The target is an SRPBCC domain-containing protein from Bacteroidota. Proteins of this superfamily typically fold around a deep, largely hydrophobic cavity.

Target sequence: MLFEFLSTPSGLSEWFCDDVNIRNGIYTFIWDGQLQQARLLKTIDDHLVRFQWVDKTDGSYFEFRIQRDDLTNDISLIVTDFADTASERESSKLLWQSQVEKLMHIIGSIF

The binder is a nanobody, a single antibody domain that makes contact mainly through three loops, CDR1 to CDR3.

Starting binder sequence: QVQLQESGGGLVQPGGSLRLSCAASGSGVRINAAGWYRQDPGKGRELVALITSSGSTEYAGSVKGRFTISRDNAKNTVYLEMSSLKPEDTAVYYCNALVSSPSLPLLLFWGQGTQVTVSS

Here is the predicted structure of the unmutated complex.
Amino acid sequence: MLFEFLSTPSGLSEWFCDDVNIRNGIYTFIWDGQLQQARLLKTIDDHLVRFQWVDKTDGSYFEFRIQRDDLTNDISLIVTDFADTASERESSKLLWQSQVEKLMHIIGSIF
Amino acid sequence: QVQLQESGGGLVQPGGSLRLSCAASGSGVRINAAGWYRQDPGKGRELVALITSSGSTEYAGSVKGRFTISRDNAKNTVYLEMSSLKPEDTAVYYCNALVSSPSLPLLLFWGQGTQVTVSS
């Protein structure tokens, strides 16, 4: 199930991060021993999970959204990182590109 | 807005060749990375070939030396050149592409799949 790879510790650690722990709605992500925490803002089962980095105070967030085409049953993943400027959006896009490429190595087994 | 169109599948004899295509359409759209995956009935999908945003390529061991993935940025298209086809290459082949533009979020799309049948 694609959604579990976007929302659970076991799923996220396959592609997004090295490890992740959840306590009281806070996801503590680990990359190369460095920790970064995100607050879970919203979850819609099999559709959407939205996070906010706890060190951000400007209302920014990032989200994963699953879309299904009712006619073709095609599935897409939309990665959105809300940012205030075009420069921040471009930098964020490059980082997300790298992480989603890791997901592409395993995404066949998810179906 | 953004669509993937797969083509190039079909019936071919052992030892034959096919070229699969996966084209992205949409204003300003770019394929950043793409992969081809295949699925036999009753089995999971296997990664066949991947081309990353840097142009690096990876292949399943079973297809190395026979299949080549490439990207044509001008046509916004990714290709899988398949040669020396074997009956065990028979499968539905899926394109999966990471797509972007300056103003759009990153999209990871699956194609609908195209059948490749290798039979004498």
């Amino acid at each position: 199930m694609l959604f579990e790879f976007l929302s659970t510790p076991s799923g996220l650690s396959e592609w997004f991060c090295d490890d992740v722990n959840i306590r009281n709605g806070i996801y503590t992500f680990i990359w190369d021993g460095q920790l970064q925490q995100a607050r879970l803002l919203k979850t819609i089962d099999d559709h959407l999970v939205r996070f906010q980095w706890v060190d951000k105070t400007d209302g920014s967030y990032f989200e994963f959204r699953i879309q299904r085409d009712d006619l073709t049953n095609d599935i897409s993943l939309i990665v959105t990182d809300f940012a205030d400027t075009a420069s921040e959006r471009e930098s964020s896009k490059l980082l997300w590109q790298s992480q989603v490429e890791k997901l592409m190595h395993i995404i066949g087994s998810i179906f | 807005q953004v669509q993937l169109q797969e083509s190039g599948g079909g019936l071919v004899q052992p030892g034959g060749s096919l070229r699969l295509s996966c084209a992205a359409s949409g204003s300003g759209v770019r394929i950043n990375a793409a992969g081809w995956y295949r699925q036999d009935p009753g089995k999971g999908r296997e990664l066949v070939a991947l081309i990353t945003s840097s142009g690096s390529t990876e292949y399943a061991g079973s297809v190395k030396g026979r299949f080549t993935i490439s990207r044509d940025n001008a046509k916004n298209t990714v290709y899988l050149e398949m040669s020396s086809l074997k009956p065990e290459d028979t499968a539905v082949y899926y394109c999966n592409a990471l797509v972007s533009s300056p103003s759009l979020p990153l999209l990871l799309f699956w194609g609908q799949g195209t059948q490749v049948t290798v039979s004498s």

Residues are numbered sequentially along each chain, not by an antibody scheme. Both the structures and the changes in binding described here were computed by a prediction model; nothing was measured in the lab.

The site combines two surfaces of the target. One is helical, running from R89 to S109, where hydrophobic V100, M104 and I107 sit among polar or charged Q97, K93, E90 and E101. The other is the strand from D74 to T80, flanked by loop residues such as T72 and D81. In the starting model, the binder's CDR3 ran beside that strand: the backbones of L106 and L108 hydrogen-bonded with those of target V79 and L77. CDR1 and CDR2 faced the helical side.

## Step 1: L108Y

This substitution replaced a CDR3 leucine with tyrosine. L108 paired backbone to backbone with target L77, while its side chain packed against L77, V100 and M104. What L108Y did to predicted binding was weaken it, by a large margin, so the starting design was kept. The model found no reliable placement for Y108, so there were no new contacts to read. A likely reason is that the larger, partly polar tyrosine did not fit where leucine had been enclosed by hydrophobic residues.

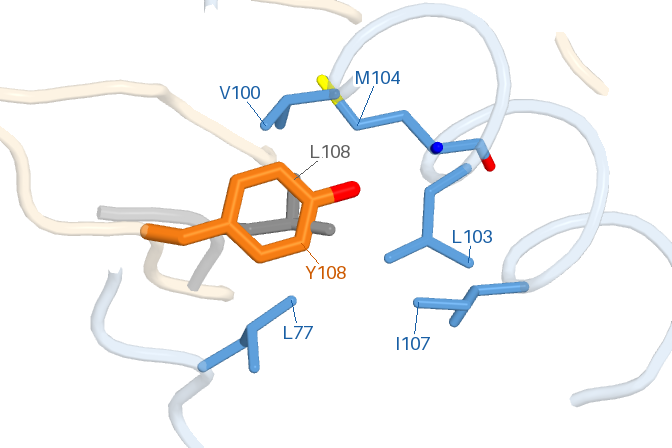
Close-up of L108Y, with the old side chain in gray, the new one in orange, and target residues L77, V100, L103, M104 and I107 in blue. These views use one predicted model apiece and draw its polar contacts as dashes; the text goes by what most predictions agree on, which may be fewer bonds.

## Step 2: L98N+L107N

Two CDR3 leucines became asparagines. L98 packed on target Q97 and V100, and L107 packed on I78. The L98N+L107N variant was thought to leave this binder less able to bind the target, and it was set aside. N98 kept only V100, while N107 still rested on I78. Elsewhere, binder S53 lost its hydrogen bond and packing with Q97, and P105 lost I78. Polar amides probably suited these hydrophobic contacts poorly, though the pair cannot show which substitution mattered more.

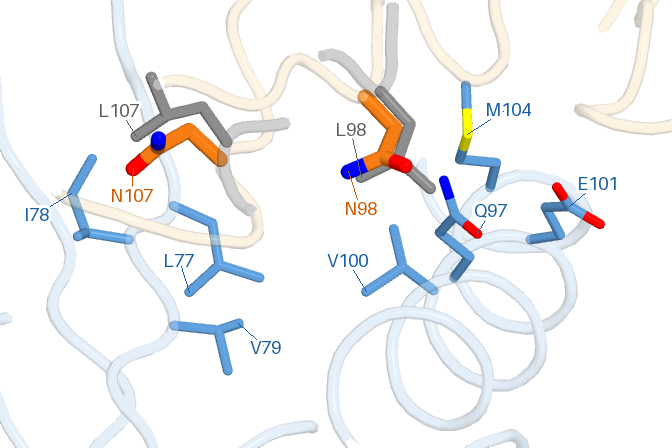
Close-up of L98N and L107N with target residues L77, I78, V79, Q97, V100, E101 and M104.

## Step 3: L50Y+P102N+L108I+F109H

One substitution fell in CDR2 and three in CDR3. L50 packed on target M104 and H105, P102 made only slight contact with K93, L108 held its place against L77, V100 and M104, and F109 packed on S76. For the mutant L50Y+P102N+L108I+F109H, predicted target binding was sharply diminished, and the best design so far stayed unchanged. None of the four new residues had a trustworthy modelled position, so the contacts offer no explanation, and the loss cannot be assigned to any one of them.

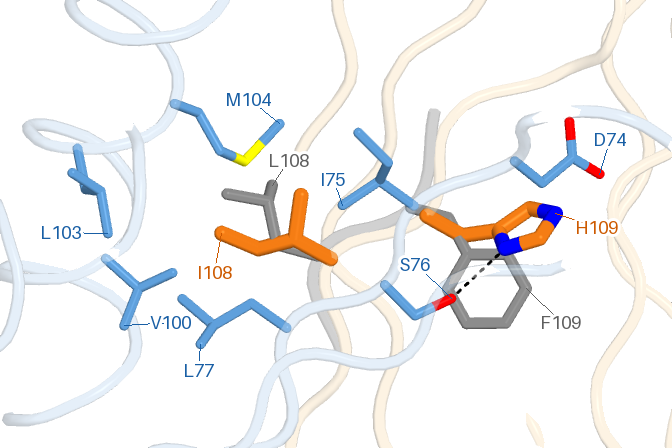
Close-up of L108I and F109H with target residues D74, I75, S76, L77, V100, L103 and M104.

## Step 4: L107I

Here L107, which packed on target I78, became isoleucine. Relative to the best design so far, L107I made the binder a better predicted binder of the target, and it was carried forward. I107 still packed on I78. Nearby, W110 gained contact with L77, and Q112 moved from T72 to D74. Isoleucine is as hydrophobic as leucine but branches closer to the backbone, which may have suited a segment lying along a strand; the contacts themselves changed little.

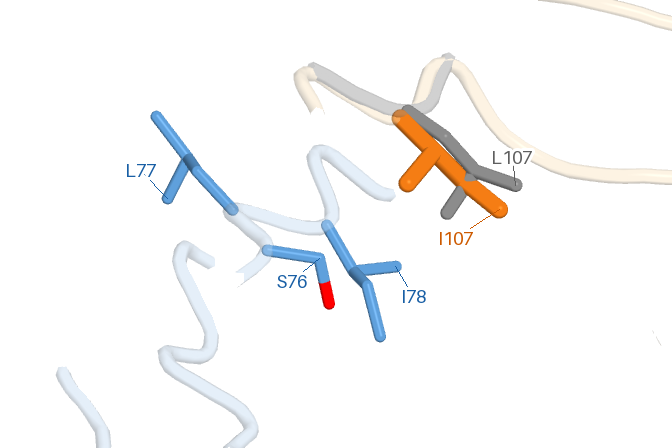
Close-up of L107I with target residues S76, L77 and I78.

## Step 5: F109V

F109, near the end of CDR3, packed on target S76. The substitution exchanged its aromatic ring for a much smaller valine. For the mutant F109V, the predicted classification was affinity-enhancing, and valine was carried forward. V109 only grazed D74, I75 and S76. Binder Q3 gained packing on T72, but L104 lost a backbone hydrogen bond to K93 and Q112 lost its contact with D74. On balance, the contacts do not explain the gain. Perhaps a bulky ring was simply unnecessary beside a small, polar serine.

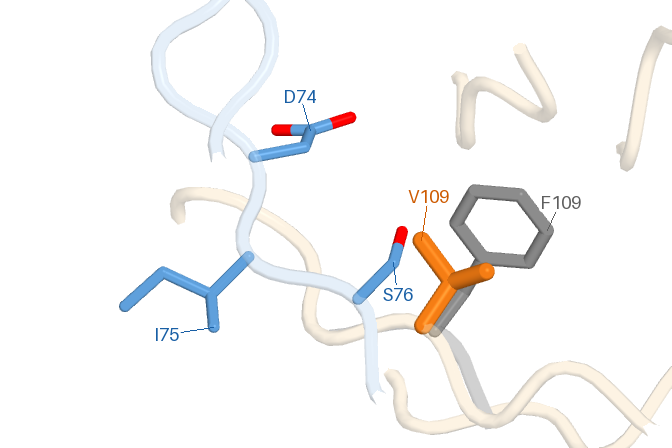
Close-up of F109V with target residues D74, I75 and S76.

## Step 6: A33I+I107D

In CDR1, A33 packed on target E101 and M104; in CDR3, I107 packed on I78. The first became a larger hydrophobic residue, the second an acid. Against the best design so far, the A33I+I107D variant was predicted to tie on affinity, and it was not adopted. I33 added contact with Q97, while D107 only brushed L77 and I78. Binder N32 and S53 lost hydrogen bonds to Q97 and E101, and E58 came near the like-charged E101. A gain at 33 may have offset a cost at 107, but the pair cannot prove it.

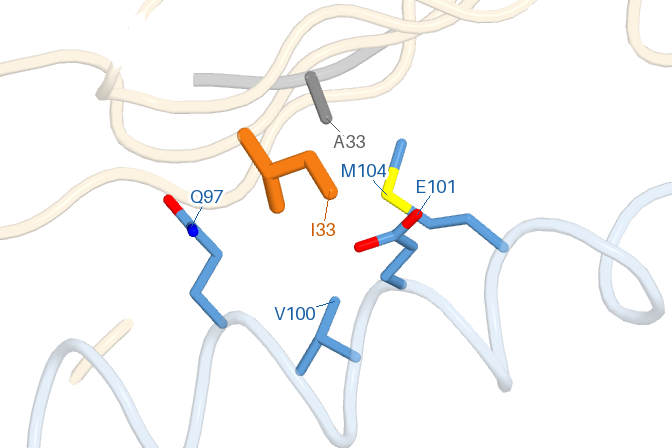
Close-up of A33I with target residues Q97, V100, E101 and M104.

## Step 7: L104F+V109F

This step enlarged two CDR3 residues. L104 packed on target D81 and K93, and V109 lightly touched D74, I75 and S76. What L104F+V109F did to predicted binding was leave it about as it was, so the earlier design was retained. F104 spread over T80, D81, R89, S92, K93 and W96, and F109 again packed on S76. Q3 lost T72, and Q112 lost a hydrogen bond to D74. The extra aromatic contact may have been balanced by losses elsewhere.

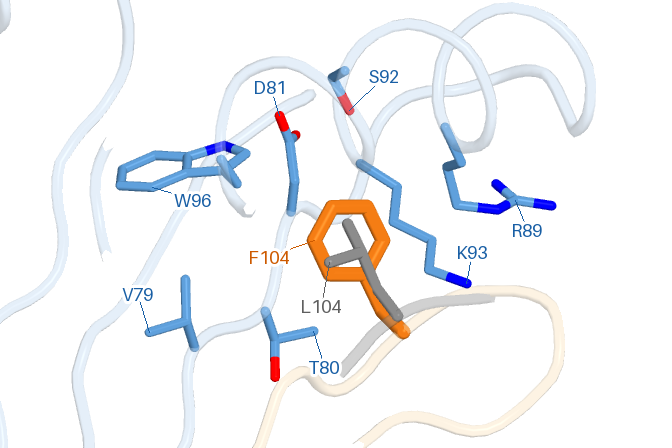
Close-up of L104F with target residues V79, T80, D81, R89, S92, K93 and W96.

## Step 8: L108I

This substitution placed isoleucine at 108 with no other change. L108 still paired with target L77 and packed on L77, V100 and M104. The L108I variant was thought to leave this binder far less able to bind the target, and leucine stayed. I108 kept the backbone pairing and its packing on L77 and V100, but lost M104. Since isoleucine is about as large and hydrophobic as leucine, side-chain shape probably mattered here, although one lost contact seems a small cause for so large a drop.

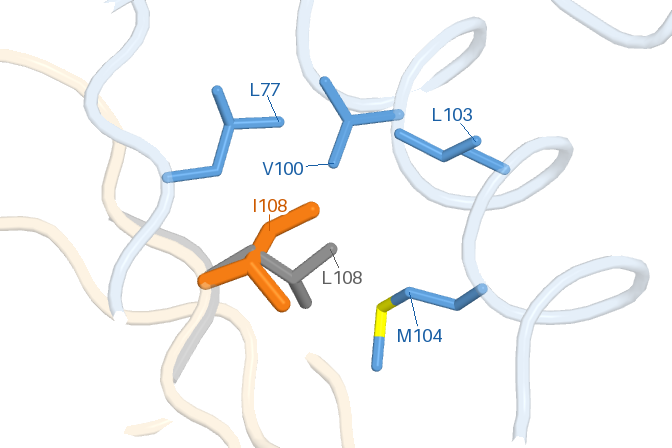
Close-up of L108I with target residues L77, V100, L103 and M104.

## Step 9: S103Y

S103 made only slight contact with target K93. Tyrosine offered it a longer, aromatic side chain. For the mutant S103Y, predicted target binding was preserved at about the same level, and serine was kept. Y103 packed on E90 instead. An aromatic ring against a charged glutamate probably added little.

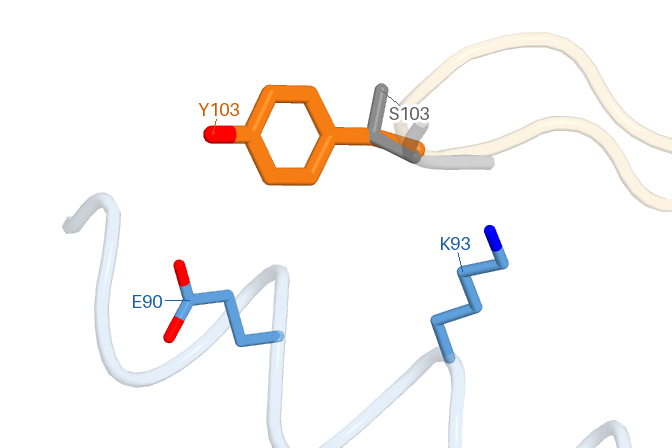
Close-up of S103Y with target residues E90 and K93.

## Step 10: A33L+S101G

A33 packed on target E101 and M104, and S101 in CDR3 made a backbone hydrogen bond to K93. Relative to the best design so far, A33L+S101G made the binder a better predicted binder of the target, and both substitutions were carried forward. L33 reached Q97, V100, E101 and M104, while G101 only lightly touched K93. L50 gained E101 and V109 packed on S76, despite lost hydrogen bonds from N32 and S53 and the approach of E58's like charge to E101. Leucine's added hydrophobic surface may have helped, but the two substitutions were not separated.

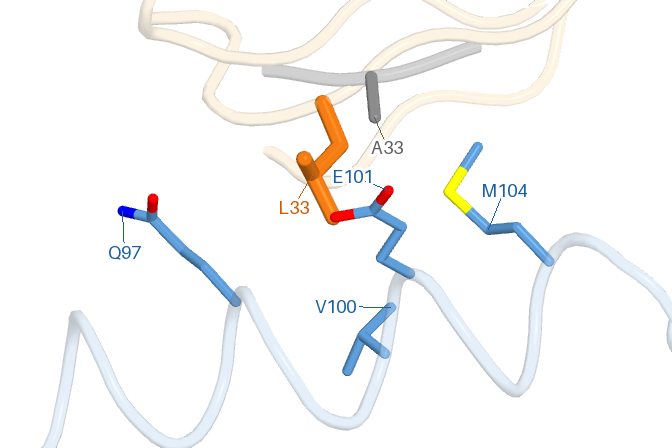
Close-up of A33L with target residues Q97, V100, E101 and M104.

## Step 11: N32D+E58D+P105L+V109I

Four positions changed together. N32 packed on target Q97; E58 hydrogen-bonded to and packed on H105, with its charge near E101; P105 packed on I78; and V109 packed on S76. For the mutant N32D+E58D+P105L+V109I, the predicted classification was affinity-enhancing, and all four were carried forward. D32 gained a hydrogen bond to Q97. D58 kept its bond to H105 without the close like charge, perhaps because aspartate is shorter. L105 and I109 kept their predecessors' contacts. Elsewhere, R30 formed a salt bridge with E90, and the backbones of P102 and L104 bonded to R89 and D81. No single substitution can claim the gain.

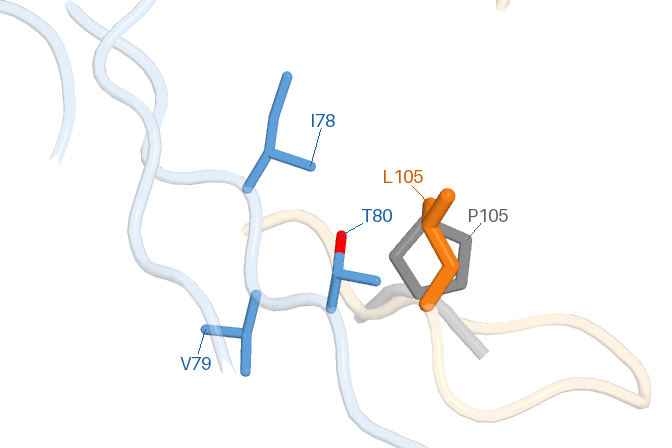
Close-up of P105L with target residues I78, V79 and T80.

## Step 12: R30Q+N96W

R30 in CDR1 formed a salt bridge with target E90, though it also sat near like-charged K93. N96 in CDR3 barely reached M104 and I107. Against the best design so far, the R30Q+N96W variant lost on predicted affinity, and it was dropped. Q30 retained only a faint contact with K93; W96 packed on M104. D32 lost its hydrogen bond to Q97, L33 lost M104, and D58 came near E101. Uncharged glutamine cannot form the salt bridge, and bulky tryptophan may have disturbed its neighbors, but their shares are unknown.

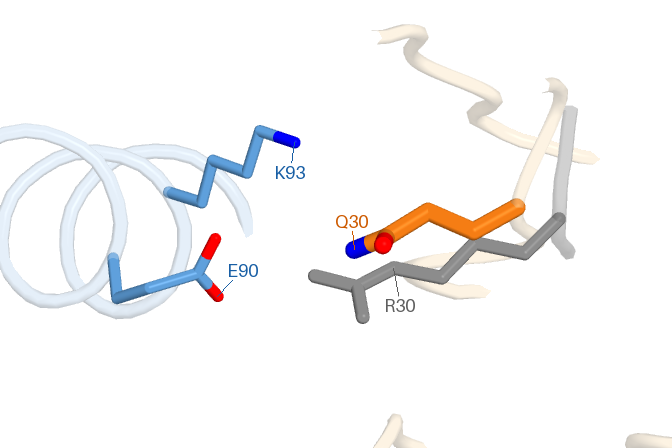
Close-up of R30Q with target residues E90 and K93.

## Step 13: L105V+L106M

L105 packed on target I78. L106 paired backbone to backbone with V79 and packed on V79 and W96. What L105V+L106M did to predicted binding was leave it about as it was, so the leucines remained. V105 touched I78, V79 and T80 lightly, and M106 kept all of L106's contacts, though P102 lost its backbone bond to R89. Exchanging one hydrophobic side chain for another probably preserved the main character of this strip.

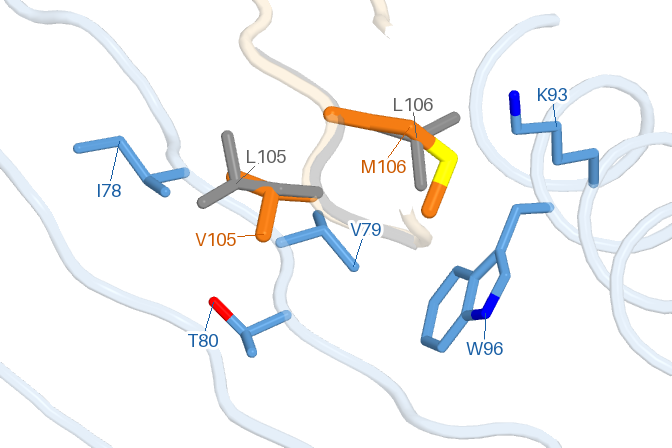
Close-up of L106M and L105V with target residues I78, V79, T80, K93 and W96.

## Step 14: T52S

T52 in CDR2 made only marginal contact with target E101. Serine keeps the hydroxyl but drops a methyl group. The T52S variant was thought to leave this binder about as able to bind the target, and threonine stayed. S52 made the same slight contact. The modelled R30–E90 salt bridge disappeared, as did L104's packing on A83, without a clear predicted cost. That suggests the salt bridge was not decisive by itself.

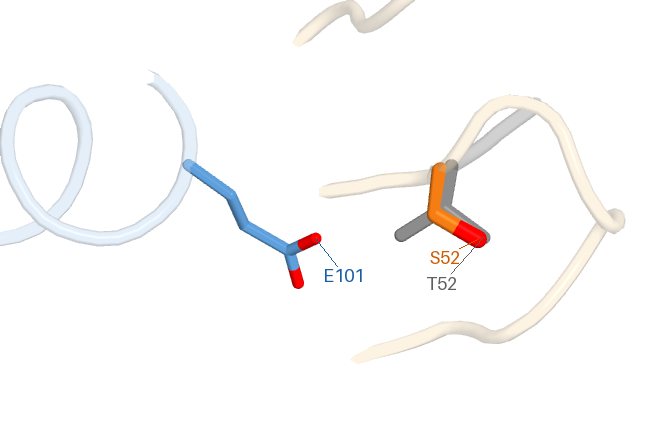
Close-up of T52S with target residue E101.

## Step 15: L50F

L50 in CDR2 packed on target E101 and M104. For the mutant L50F, predicted target binding was preserved at about the same level, and leucine was retained. F50 kept both contacts and added H105, while L106 lost V79 and L108 lost I107. The larger aromatic surface may simply have traded one set of hydrophobic contacts for another.

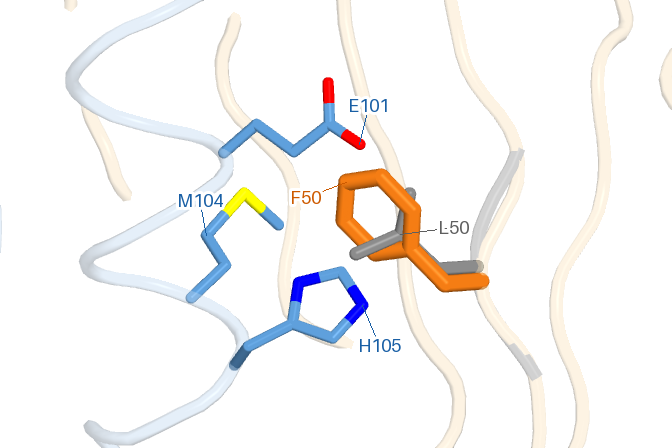
Close-up of L50F with target residues E101, M104 and H105.

## Step 16: N96L+L105Y

N96 only skimmed target M104 and I107, and L105 packed on I78. Relative to the best design so far, N96L+L105Y made the binder a roughly equivalent predicted binder of the target, and it was not adopted. L96 packed on M104, and Y105 stayed on I78. The R30–E90 salt bridge, L104's contact with A83 and L108's contact with I107 were lost. New hydrophobic contact at 96 may have been offset by those losses.

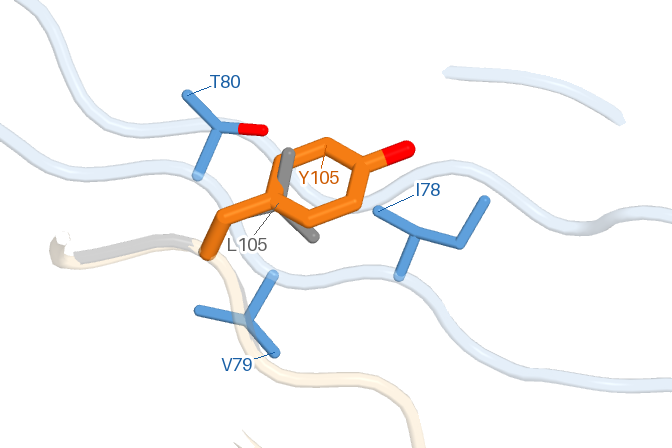
Close-up of L105Y with target residues I78, V79 and T80.

## The overall best design

The overall best was the design reached at step 11. It carries N32D, A33L, E58D, S101G, P105L, L107I and F109I relative to the start, and its predicted improvement over that start was large.

Final binder sequence: QVQLQESGGGLVQPGGSLRLSCAASGSGVRIDLAGWYRQDPGKGRELVALITSSGSTDYAGSVKGRFTISRDNAKNTVYLEMSSLKPEDTAVYYCNALVSGPSLLLILIWGQGTQVTVSS

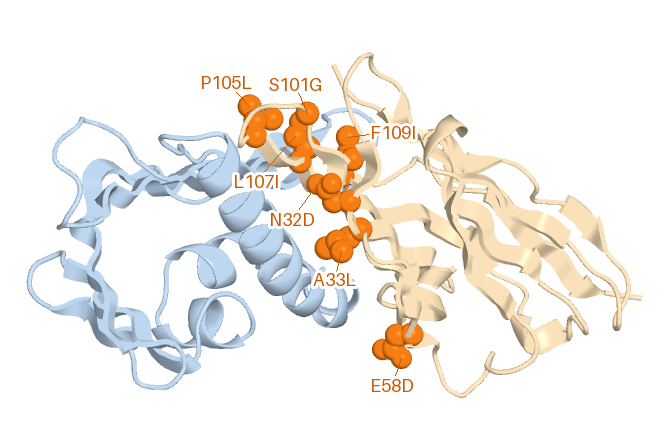
The whole final complex, with the target in pale blue, the binder in pale orange, and side chains that differ from the start as orange spheres.

## What this target wants from a binder

The predictions favor a hydrophobic CDR3 lying along the target's strand, with its backbone paired to L77, V79 and D81. Position 108 is the most demanding: leucine is favored, and isoleucine alone was predicted to be far worse. Isoleucine is favored over leucine at 107, although aspartate tied when paired with A33I. At 109, valine improved on phenylalanine, and isoleucine belongs to the best design, but its own effect was not isolated. Positions 105 and 106 appear to accept varied hydrophobic side chains.

Facing the helical surface, a sizable hydrophobic residue at 33 and leucine or phenylalanine at 50 suit the area around M104. Leucine at 98 also fits V100, though its replacement was tested only in a pair. Aspartates at 32 and 58 can hydrogen-bond to Q97 and H105, with their individual value unproven. Arginine at 30 can meet E90, but that salt bridge looks helpful at most.

The predictions advise against altering L108, placing asparagine at both 98 and 107, or combining R30Q with N96W. They also warn against counting contacts alone: larger side chains at 50, 103 and 104 reached new target residues without a clear predicted gain.